# Designing an antibody against a YolD-like protein

The target was a bacterial YolD-like family protein, or possibly one domain of it: MERPVLSEEQFAEFEFVISSAVSEDMPLFFELYDDGFIREVSGRVVYVDHLRKEFRVKDNRGDTNFVKFADILNVKNAPSG

The starting antibody Fv, numbered sequentially along each chain, was: VH: EVQLQQSGAELVKPGASVKLSCTASGFTSTRSTAHWVKQRPEQGLEWIGRIRFDSGNTKYDPKFQGKATITADTSSNSAYLQLSSLTSEDTAVYYCSRRRVNSKVEYWGQGTLVTVSA VL: DIQMTQSPSSLSASLGGKVTITCKASQDISLFLAWYQHKPGKGPRLLIHYSSRLLPGIPSRFSGSGSGRDYSFSISNLEPEDIATYYCLQINKGHTFGGGTKLEIK

In silico complex, binder last:
């Protein structure tokens, strides 16, 4: 698949979902563009690097995943458990 | 229409405990969070803690560890704040709020005055 | 713990005017900051989340900006209903309100 370009409105909705999840200490589910494919990451946002334009997402195994802003196709709250 | 109704004002003695309630009507989702906030007379807001209704998980500001206990009852759609070992510093209005997961709408109760007096 | 320093503690302005309130965090909070309006006898009202994103129904004369540790909130074209106390709230790690700014309109 070709790399999609997010509208300002789409990214603003992602920002709301992320901000709400950080506030409530809730995990997120990301769908990411990865070289023509969709890659999935679940976890909690623990840091936002505005210089590198990425989120640091810690998964349930304790590993840090780097989620670039431009790669985000979708984000939503992950189910509990 | 969603409404949060908080329990009535409390006049209590130092050393006692009090339990405040916050009941939502028109709001049935278990995927929601309740928060408690303190406002001392002529002072600003302080966040106490929160509870998630779906899991019962709580978090507290360190200043309220050991002072506050937050619980929830999904069957009555209520959140509770218990304050222990009351002192004059606990005299305040206490507010609750609720928000569903992924909702931009945040609901607040009217506040409950707690007065701690000898 | 993250501390929030909000300035000024109070201000007075004329109808139709503009005011600006600032909050400084003790560390980088990555835009995880909200602005609240609080009127006596009511619970607080969320106006802005993620530093600059207005909630639905909030007039565009309210605005927020900032990054890192430094954040600003402005109200333009002041109206009588804007008389309130305003708070920032950081939500990056825990929850910390700023000290509040009491706004009066002449």
């Amino acid at each position: 698949m070709e790399r999609p370009v997010l509208s300002e409105e789409q990214f603003a909705e992602f920002e709301f979902v992320i901000s709400s999840a950080v506030s409530e200490d809730m995990p997120l589910f990301f769908e990411l563009y990865d070289d023509g494919f969709i890659r999935e990451v679940s976890g909690r946002v623990v840091y936002v690097d505005h210089l590198r334009k990425e989120f640091r997402v810690k998964d349930n195994r304790g590993d840090t995943n780097f989620v670039k802003f431009a790669d985000i196709l979708n984000v939503k709250n992950a189910p509990s458990g | 229409e969603v409404q949060l109704q908080q329990s009535g004002a409390e006049l209590v003695k130092p050393g006692a405990s009090v339990k405040l309630s916050c009941t939502a009507s028109g709001f049935t989702s278990t995927r929601s969070t309740a928060h408690w906030v303190k406002q001392r007379p002529e002072q600003g807001l302080e966040w106490i803690g929160r509870i998630r209704f779906d899991s019962g998980n709580t978090k507290y500001d360190p200043k309220f560890q050991g002072k506050a206990t937050i619980t929830a009852d999904t069957s009555s759609n209520s959140a509770y704040l218990q304050l222990s070992s009351l002192t004059s510093e606990d005299t305040a209005v206490y507010y609750c709020s609720r928000r569903r997961v992924n909702s931009k709408v945040e609901y607040w109760g009217q506040g409950t005055l707690v007065t701690v007096s000898a | 713990d993250i501390q929030m320093t909000q300035s000024p503690s109070s201000l007075s302005a004329s109808l139709g005017g503009k005011v600006t309130i600032t909050c400084k965090a003790s560390q980088d909070i990555s835009l995880f900051l909200a602005w609240y309006q609080h009127k006596p006898g009511k619970g607080p009202r969320l106006l802005i989340h993620y530093s600059s994103r207005l909630l639905p129904g909030i007039p565009s004369r309210f605005s927020g900006s900032g990054s890192g540790r430094d954040y600003s909130f402005s109200i333009s074209n002041l109206e009588p209903e804007d008389i309130a106390t305003y708070y920032c709230l950081q939500i990056n790690k825990g929850h910390t309100f700023g000290g509040g700014t009491k706004l009066e309109i002449k």

Every structure and binding outcome here came from computation, and none was measured.

## 1. Heavy-chain p.Arg50Ser and light-chain p.Phe32Tyr

The form carrying heavy-chain p.Arg50Ser and light-chain p.Phe32Tyr was predicted to grip the target less tightly than the starting design, our reference. Heavy-chain Arg50, in CDR-H2, had grazed the target's Glu24 and Asp25. Light-chain Phe32, in CDR-L1, had rested against the target's Ile18, Ser19, Val22 and Val48. The variant yielded no reliable pose, and neither mutation could be singled out.

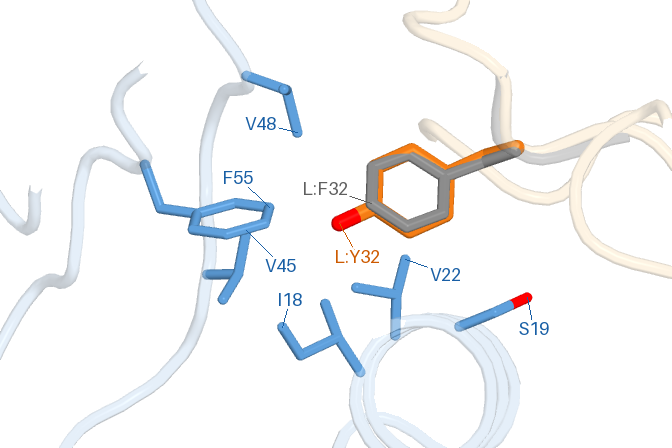
Light-chain p.Phe32Tyr is laid onto the reference pose, old side chain gray and new orange, with target residues including Ile18, Ser19, Val22 and Val48 in blue. Throughout, dashed lines are the polar contacts of just the one model drawn; the discussion ignores those that don't recur across predictions.

## 2. Light-chain p.Phe32Tyr

When light-chain p.Phe32Tyr was introduced alone, predicted binding was weakened, again without a trustworthy pose. Tyrosine adds just a hydroxyl, but the phenylalanine had faced a mostly hydrophobic patch. Perhaps that patch offered the hydroxyl neither room nor a partner.

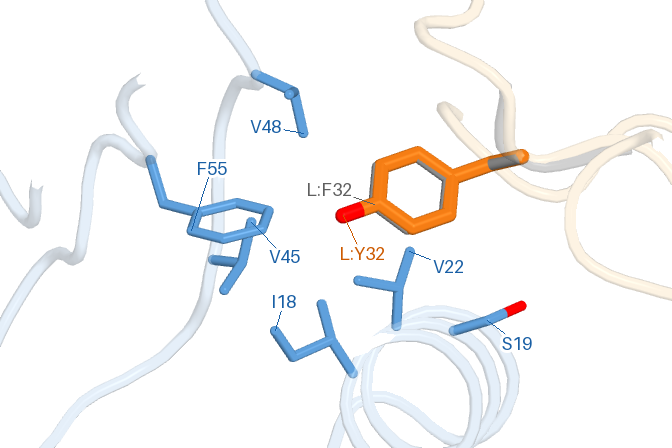
Light-chain p.Phe32Tyr is overlaid on the reference pose near target Ile18, Ser19, Val22 and Val48.

## 3. Light-chain p.Leu31Ile and p.Phe32Tyr

In the variant with light-chain p.Leu31Ile and p.Phe32Tyr, the modelled interaction was weakened. Light-chain Leu31 had leaned on the target's His50, and with no dependable pose we couldn't say what isoleucine did there. It evidently failed to rescue the tyrosine next door.

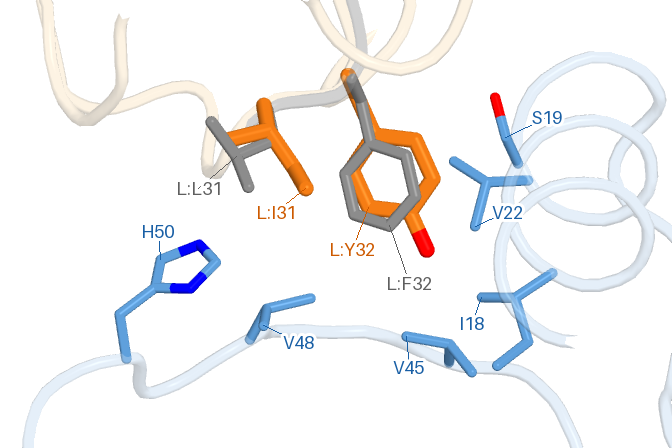
Light-chain p.Leu31Ile and p.Phe32Tyr are laid onto the reference pose beside target Ser19, Val22, Val48 and His50.

## 4. Light-chain p.Tyr50Arg and p.His95Met

The binder with light-chain p.Tyr50Arg and p.His95Met was a weaker predicted hit than the reference. Light-chain Tyr50, in CDR-L2, had lain against the target's helical Glu15 and Ser19. Light-chain His95, in CDR-L3, had hydrogen-bonded to the backbone and side chain of target Ser23. Losing either the aromatic face or the polar imidazole could have mattered, but the variant's placement was too uncertain to tell.

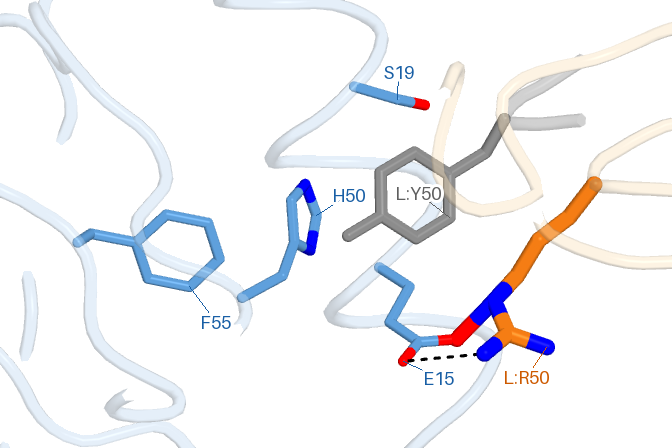
Light-chain p.Tyr50Arg is shown with target Glu15, Ser19, His50 and Phe55.

## 5. Heavy-chain p.Arg52His and light-chain p.Ile91Val

Here's what heavy-chain p.Arg52His and light-chain p.Ile91Val did together: they raised predicted affinity greatly. In CDR-H2, Arg52 had hydrogen-bonded to the backbone of target Asp25 and touched Met26, but it also sat near the target's Arg44, positive against positive. Histidine kept the Met26 contact and bonded to the backbone of Glu24 instead. Light-chain Val91, like the isoleucine, rested on target Ser23.

Elsewhere, heavy-chain Arg99 gained a hydrogen bond to target Ser23 and settled against Glu24. Light-chain Phe32 lost touch with target Ile18, and light-chain His95 lost its bond to the Ser23 side chain. Relief of charge repulsion was a plausible explanation, though neither mutation was tested alone. Both were carried forward as the new reference.

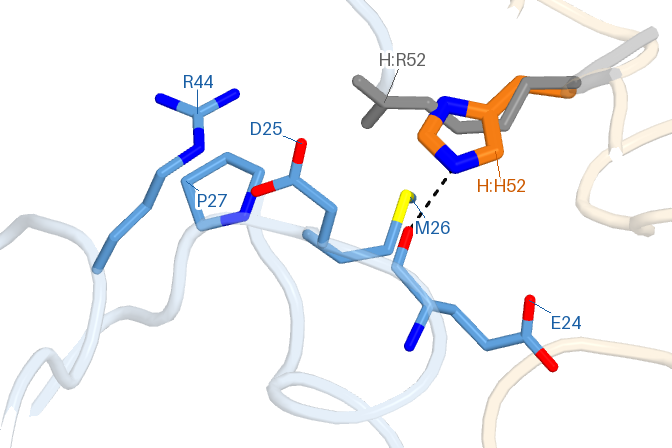
Heavy-chain p.Arg52His is shown with target Glu24, Asp25, Met26 and Arg44.

## 6. Heavy-chain p.Lys104Pro

The heavy-chain p.Lys104Pro form was predicted to hold the target less tightly. This CDR-H3 lysine had formed a salt bridge with target Glu13 and lain against Phe16, and proline kept only the Phe16 contact. Hydrogen bonds from heavy-chain Asn102 to target Asn77 and from light-chain Asp28 to target Tyr47 also disappeared. Proline restricts the backbone, so it may have disturbed the loop as well as removing a charge.

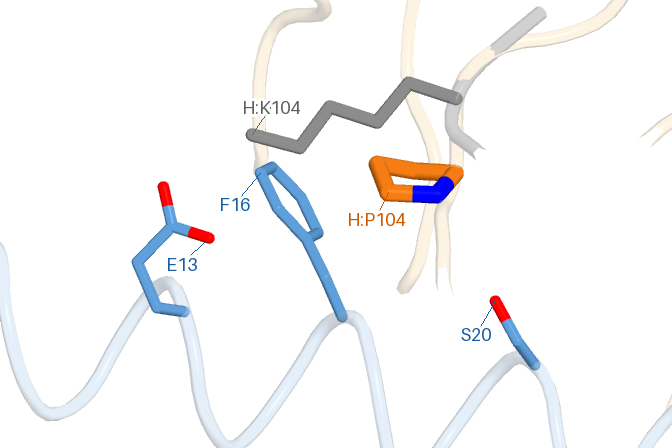
Heavy-chain p.Lys104Pro is shown with target Glu13, Phe16 and Ser20.

## 7. Heavy-chain p.Val101Ile and p.Ser103Asp

When heavy-chain p.Val101Ile and p.Ser103Asp entered the reference's CDR-H3, computed binding was left essentially unchanged. Isoleucine met target Asn77 as valine had, and aspartate, like serine, only skimmed Phe16. Around target Ser23, hydrogen bonds from heavy-chain Arg99 and light-chain His95 were lost, while His95 gained a packing contact. The pair offered no net advantage and was left behind.

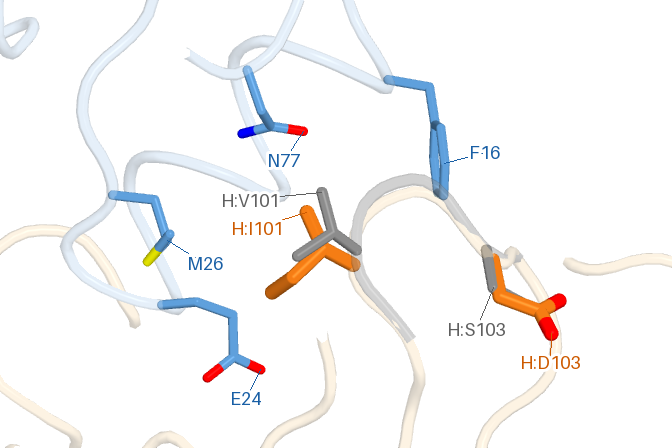
Heavy-chain p.Val101Ile and p.Ser103Asp are shown with target Phe16, Glu24, Met26 and Asn77.

## 8. Light-chain p.Asn92Phe

In the light-chain p.Asn92Phe variant, the predicted interaction was strengthened. This CDR-L3 asparagine had just brushed target Val22, and phenylalanine reached Val46 and Tyr47 as well. An aromatic ring should suit those hydrophobic neighbours, but the contacts were faint and explained the gain only tentatively. This variant became the reference.

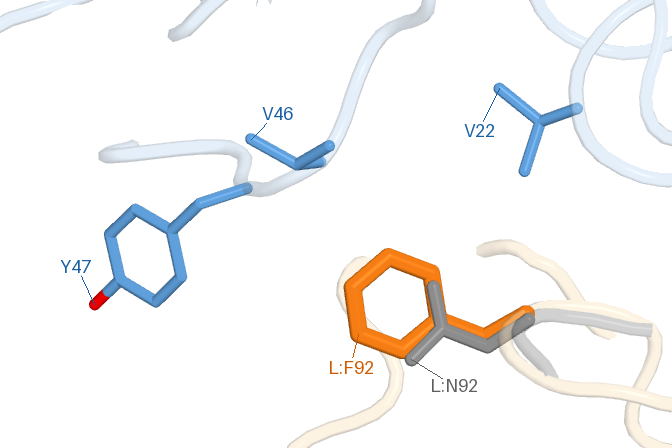
Light-chain p.Asn92Phe is shown with target Val22, Val46 and Tyr47.

## 9. Heavy-chain p.Lys104Pro

The binder with heavy-chain p.Lys104Pro was a far weaker predicted hit than the updated reference. This time the lysine had no salt bridge to lose, and both side chains touched target Phe16. What recurred was the loss of the hydrogen bond from heavy-chain Asn102 to target Asn77. That pointed toward loop shape as the problem in both proline variants.

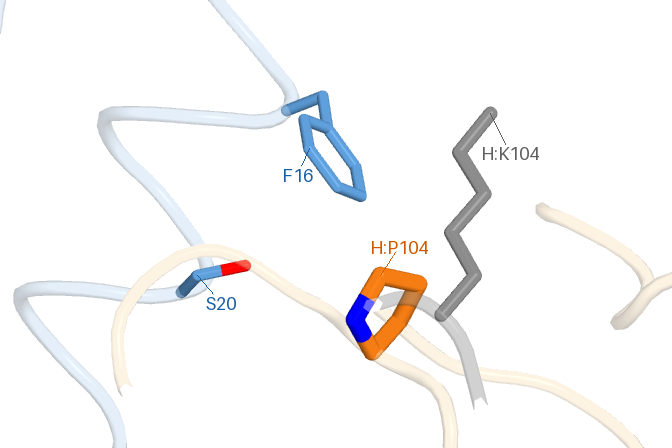
Heavy-chain p.Lys104Pro is shown near target Phe16 and Ser20, with the reference binder laid onto the new pose.

## 10. Light-chain p.Ser30Asn

Here's what light-chain p.Ser30Asn did: it raised predicted affinity. In CDR-L1, serine had simply touched target Val48. Asparagine lay against both Tyr47 and Val48 and hydrogen-bonded to the Val48 backbone, while light-chain Tyr50 gained a bond to target His50. The longer amide side chain apparently reached a backbone partner on this strand that serine had missed. The mutation joined the reference.

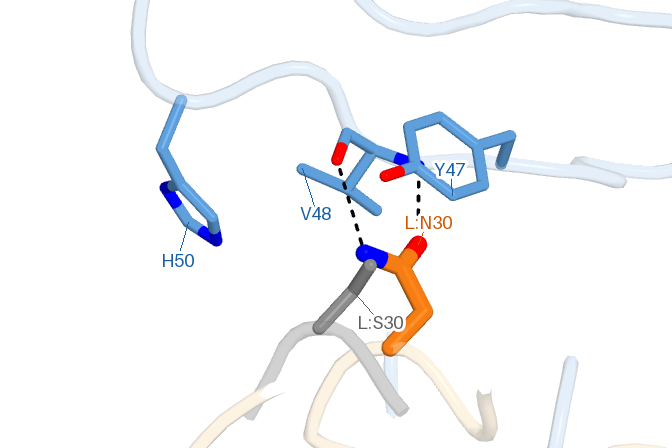
Light-chain p.Ser30Asn is shown with target Tyr47, Val48 and His50.

## 11. Heavy-chain p.Arg31Lys and light-chain p.Asn30Ser

The form with heavy-chain p.Arg31Lys and light-chain p.Asn30Ser was expected to grip the target less tightly. Arg31, in CDR-H1, had hydrogen-bonded to the backbone of target Ala78, whereas lysine found no lasting contact. Restoring light-chain Ser30 gave up the target Tyr47 contact and the Val48 backbone bond, and the bond from light-chain Tyr50 to target His50 went too. Undoing that earlier gain probably contributed, though the lysine's share was unknown.

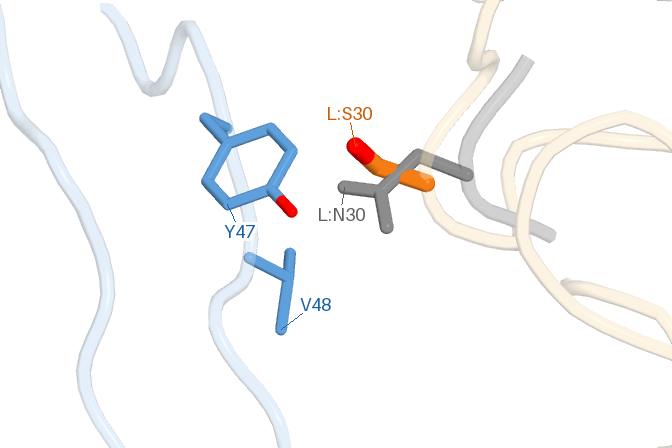
Light-chain p.Asn30Ser is shown with target Tyr47 and Val48.

## 12. Heavy-chain p.Arg31Val

When heavy-chain p.Arg31Val was introduced, predicted binding stayed about the same, and the reference stood. Valine gave up the bond to the target's Ala78 backbone and merely grazed Met26. So that bond seemed dispensable, which suggested that the preceding loss came mainly from light-chain Ser30.

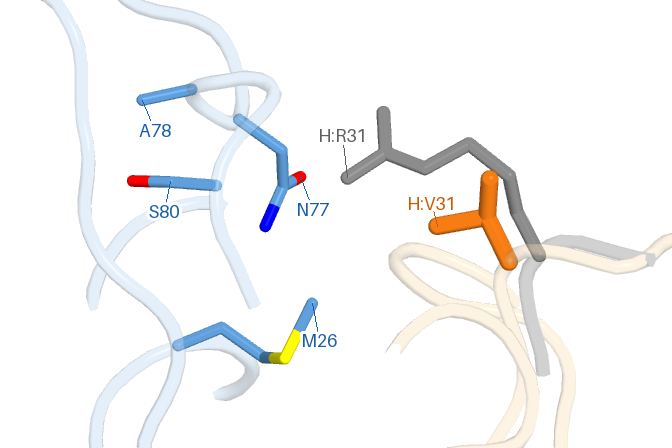
Heavy-chain p.Arg31Val is shown with target Met26, Asn77, Ala78 and Ser80.

## 13. Light-chain p.Phe32Tyr

In this light-chain p.Phe32Tyr variant, the computed interaction was greatly weakened. Now there was a pose to inspect, and tyrosine met target Ser19, Val22 and Val48 just as phenylalanine had. The losses lay elsewhere: heavy-chain Asn102 left target Val17, and light-chain Asp28 and Tyr50 lost their hydrogen bonds to target Tyr47 and His50, respectively. Accommodating the hydroxyl may have shifted the wider interface.

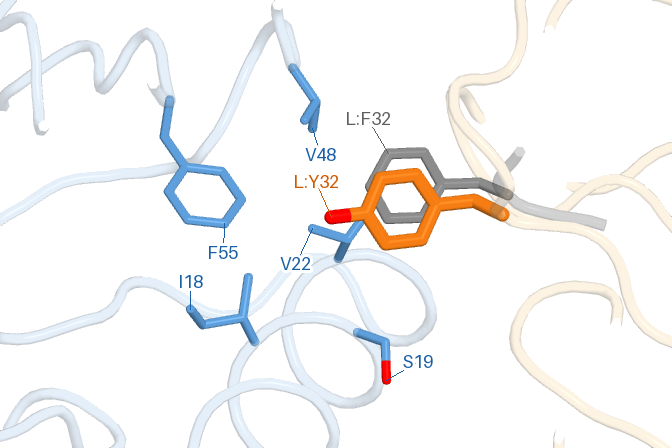
Light-chain p.Phe32Tyr is shown with target Ile18, Ser19, Val22, Val48 and Phe55.

## 14. Heavy-chain p.Arg99Glu

The binder with heavy-chain p.Arg99Glu was a much weaker predicted hit than the reference. This CDR-H3 arginine had hydrogen-bonded to target Ser20 and formed a salt bridge with Glu24. Glutamate still touched Glu24, but lost both bonds and put negative charge beside negative charge. That likely outweighed a new hydrogen bond from heavy-chain Thr33 to the same target glutamate.

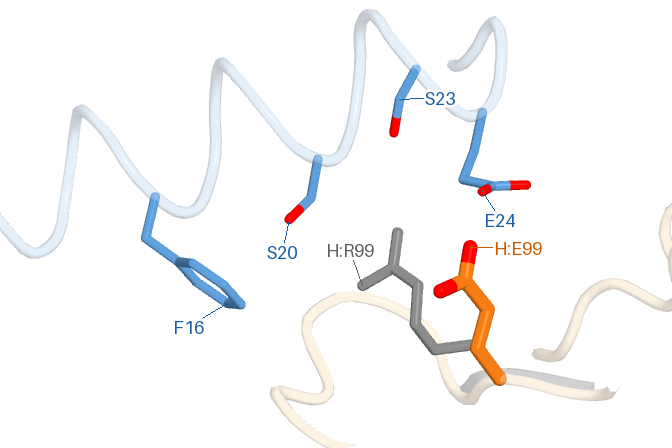
Heavy-chain p.Arg99Glu is shown with target Phe16, Ser20, Ser23 and Glu24.

## 15. Light-chain p.His49Tyr

Here's what light-chain p.His49Tyr did: it lowered predicted affinity. Both rings at this framework position rested on target Phe16, so the local contacts didn't explain the drop. Farther away, light-chain Asp28 lost its hydrogen bond to target Tyr47, hinting that the larger ring nudged the fit.

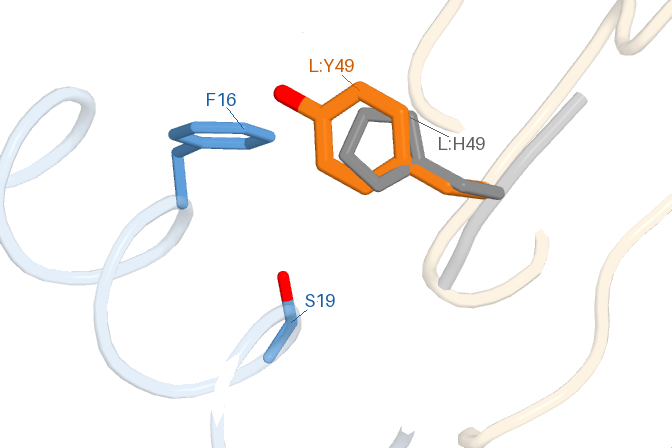
Light-chain p.His49Tyr is shown with target Phe16 and Ser19.

## What this target wanted

The best design overall was variant 10, carrying heavy-chain p.Arg52His and light-chain p.Ser30Asn, p.Ile91Val and p.Asn92Phe. It was predicted to bind far better than the start, with a confidently modelled interface.

Its sequence was: VH: EVQLQQSGAELVKPGASVKLSCTASGFTSTRSTAHWVKQRPEQGLEWIGRIHFDSGNTKYDPKFQGKATITADTSSNSAYLQLSSLTSEDTAVYYCSRRRVNSKVEYWGQGTLVTVSA VL: DIQMTQSPSSLSASLGGKVTITCKASQDINLFLAWYQHKPGKGPRLLIHYSSRLLPGIPSRFSGSGSGRDYSFSISNLEPEDIATYYCLQVFKGHTFGGGTKLEIK

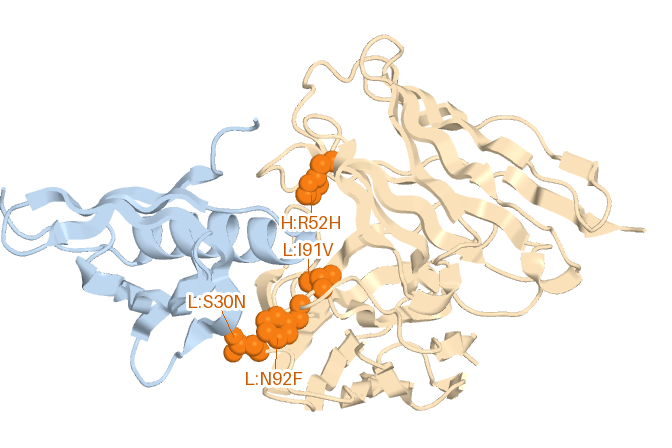
The whole final complex is shown with the target pale blue, the binder pale orange and the side chains that differ from the start as orange spheres.

Around the target's acidic Glu24 and Asp25, the predictions favored a positive arginine at heavy-chain 99. Heavy-chain His35 and Arg50 supplied further polar contacts in the final model. Near target Met26 and Arg44, they favored histidine over arginine at heavy-chain 52, at least alongside light-chain Val91.

On the target's Val22 and its Val46 to Val48 strand, they favored phenylalanines at light-chain 32 and 92, with an asparagine at light-chain 30 to bond to the backbone. They also favored keeping light-chain His49 and heavy-chain Lys104 against target Phe16. Heavy-chain 31, 101 and 103 looked more tolerant, for the few substitutions tried.

The predictions argued against negative charge at heavy-chain 99, proline at heavy-chain 104, and tyrosine at light-chain 32 or 49. At those last three positions, the new side chain could keep its packing partners while hydrogen bonds elsewhere were lost, so each mutation had to be judged across the whole interface.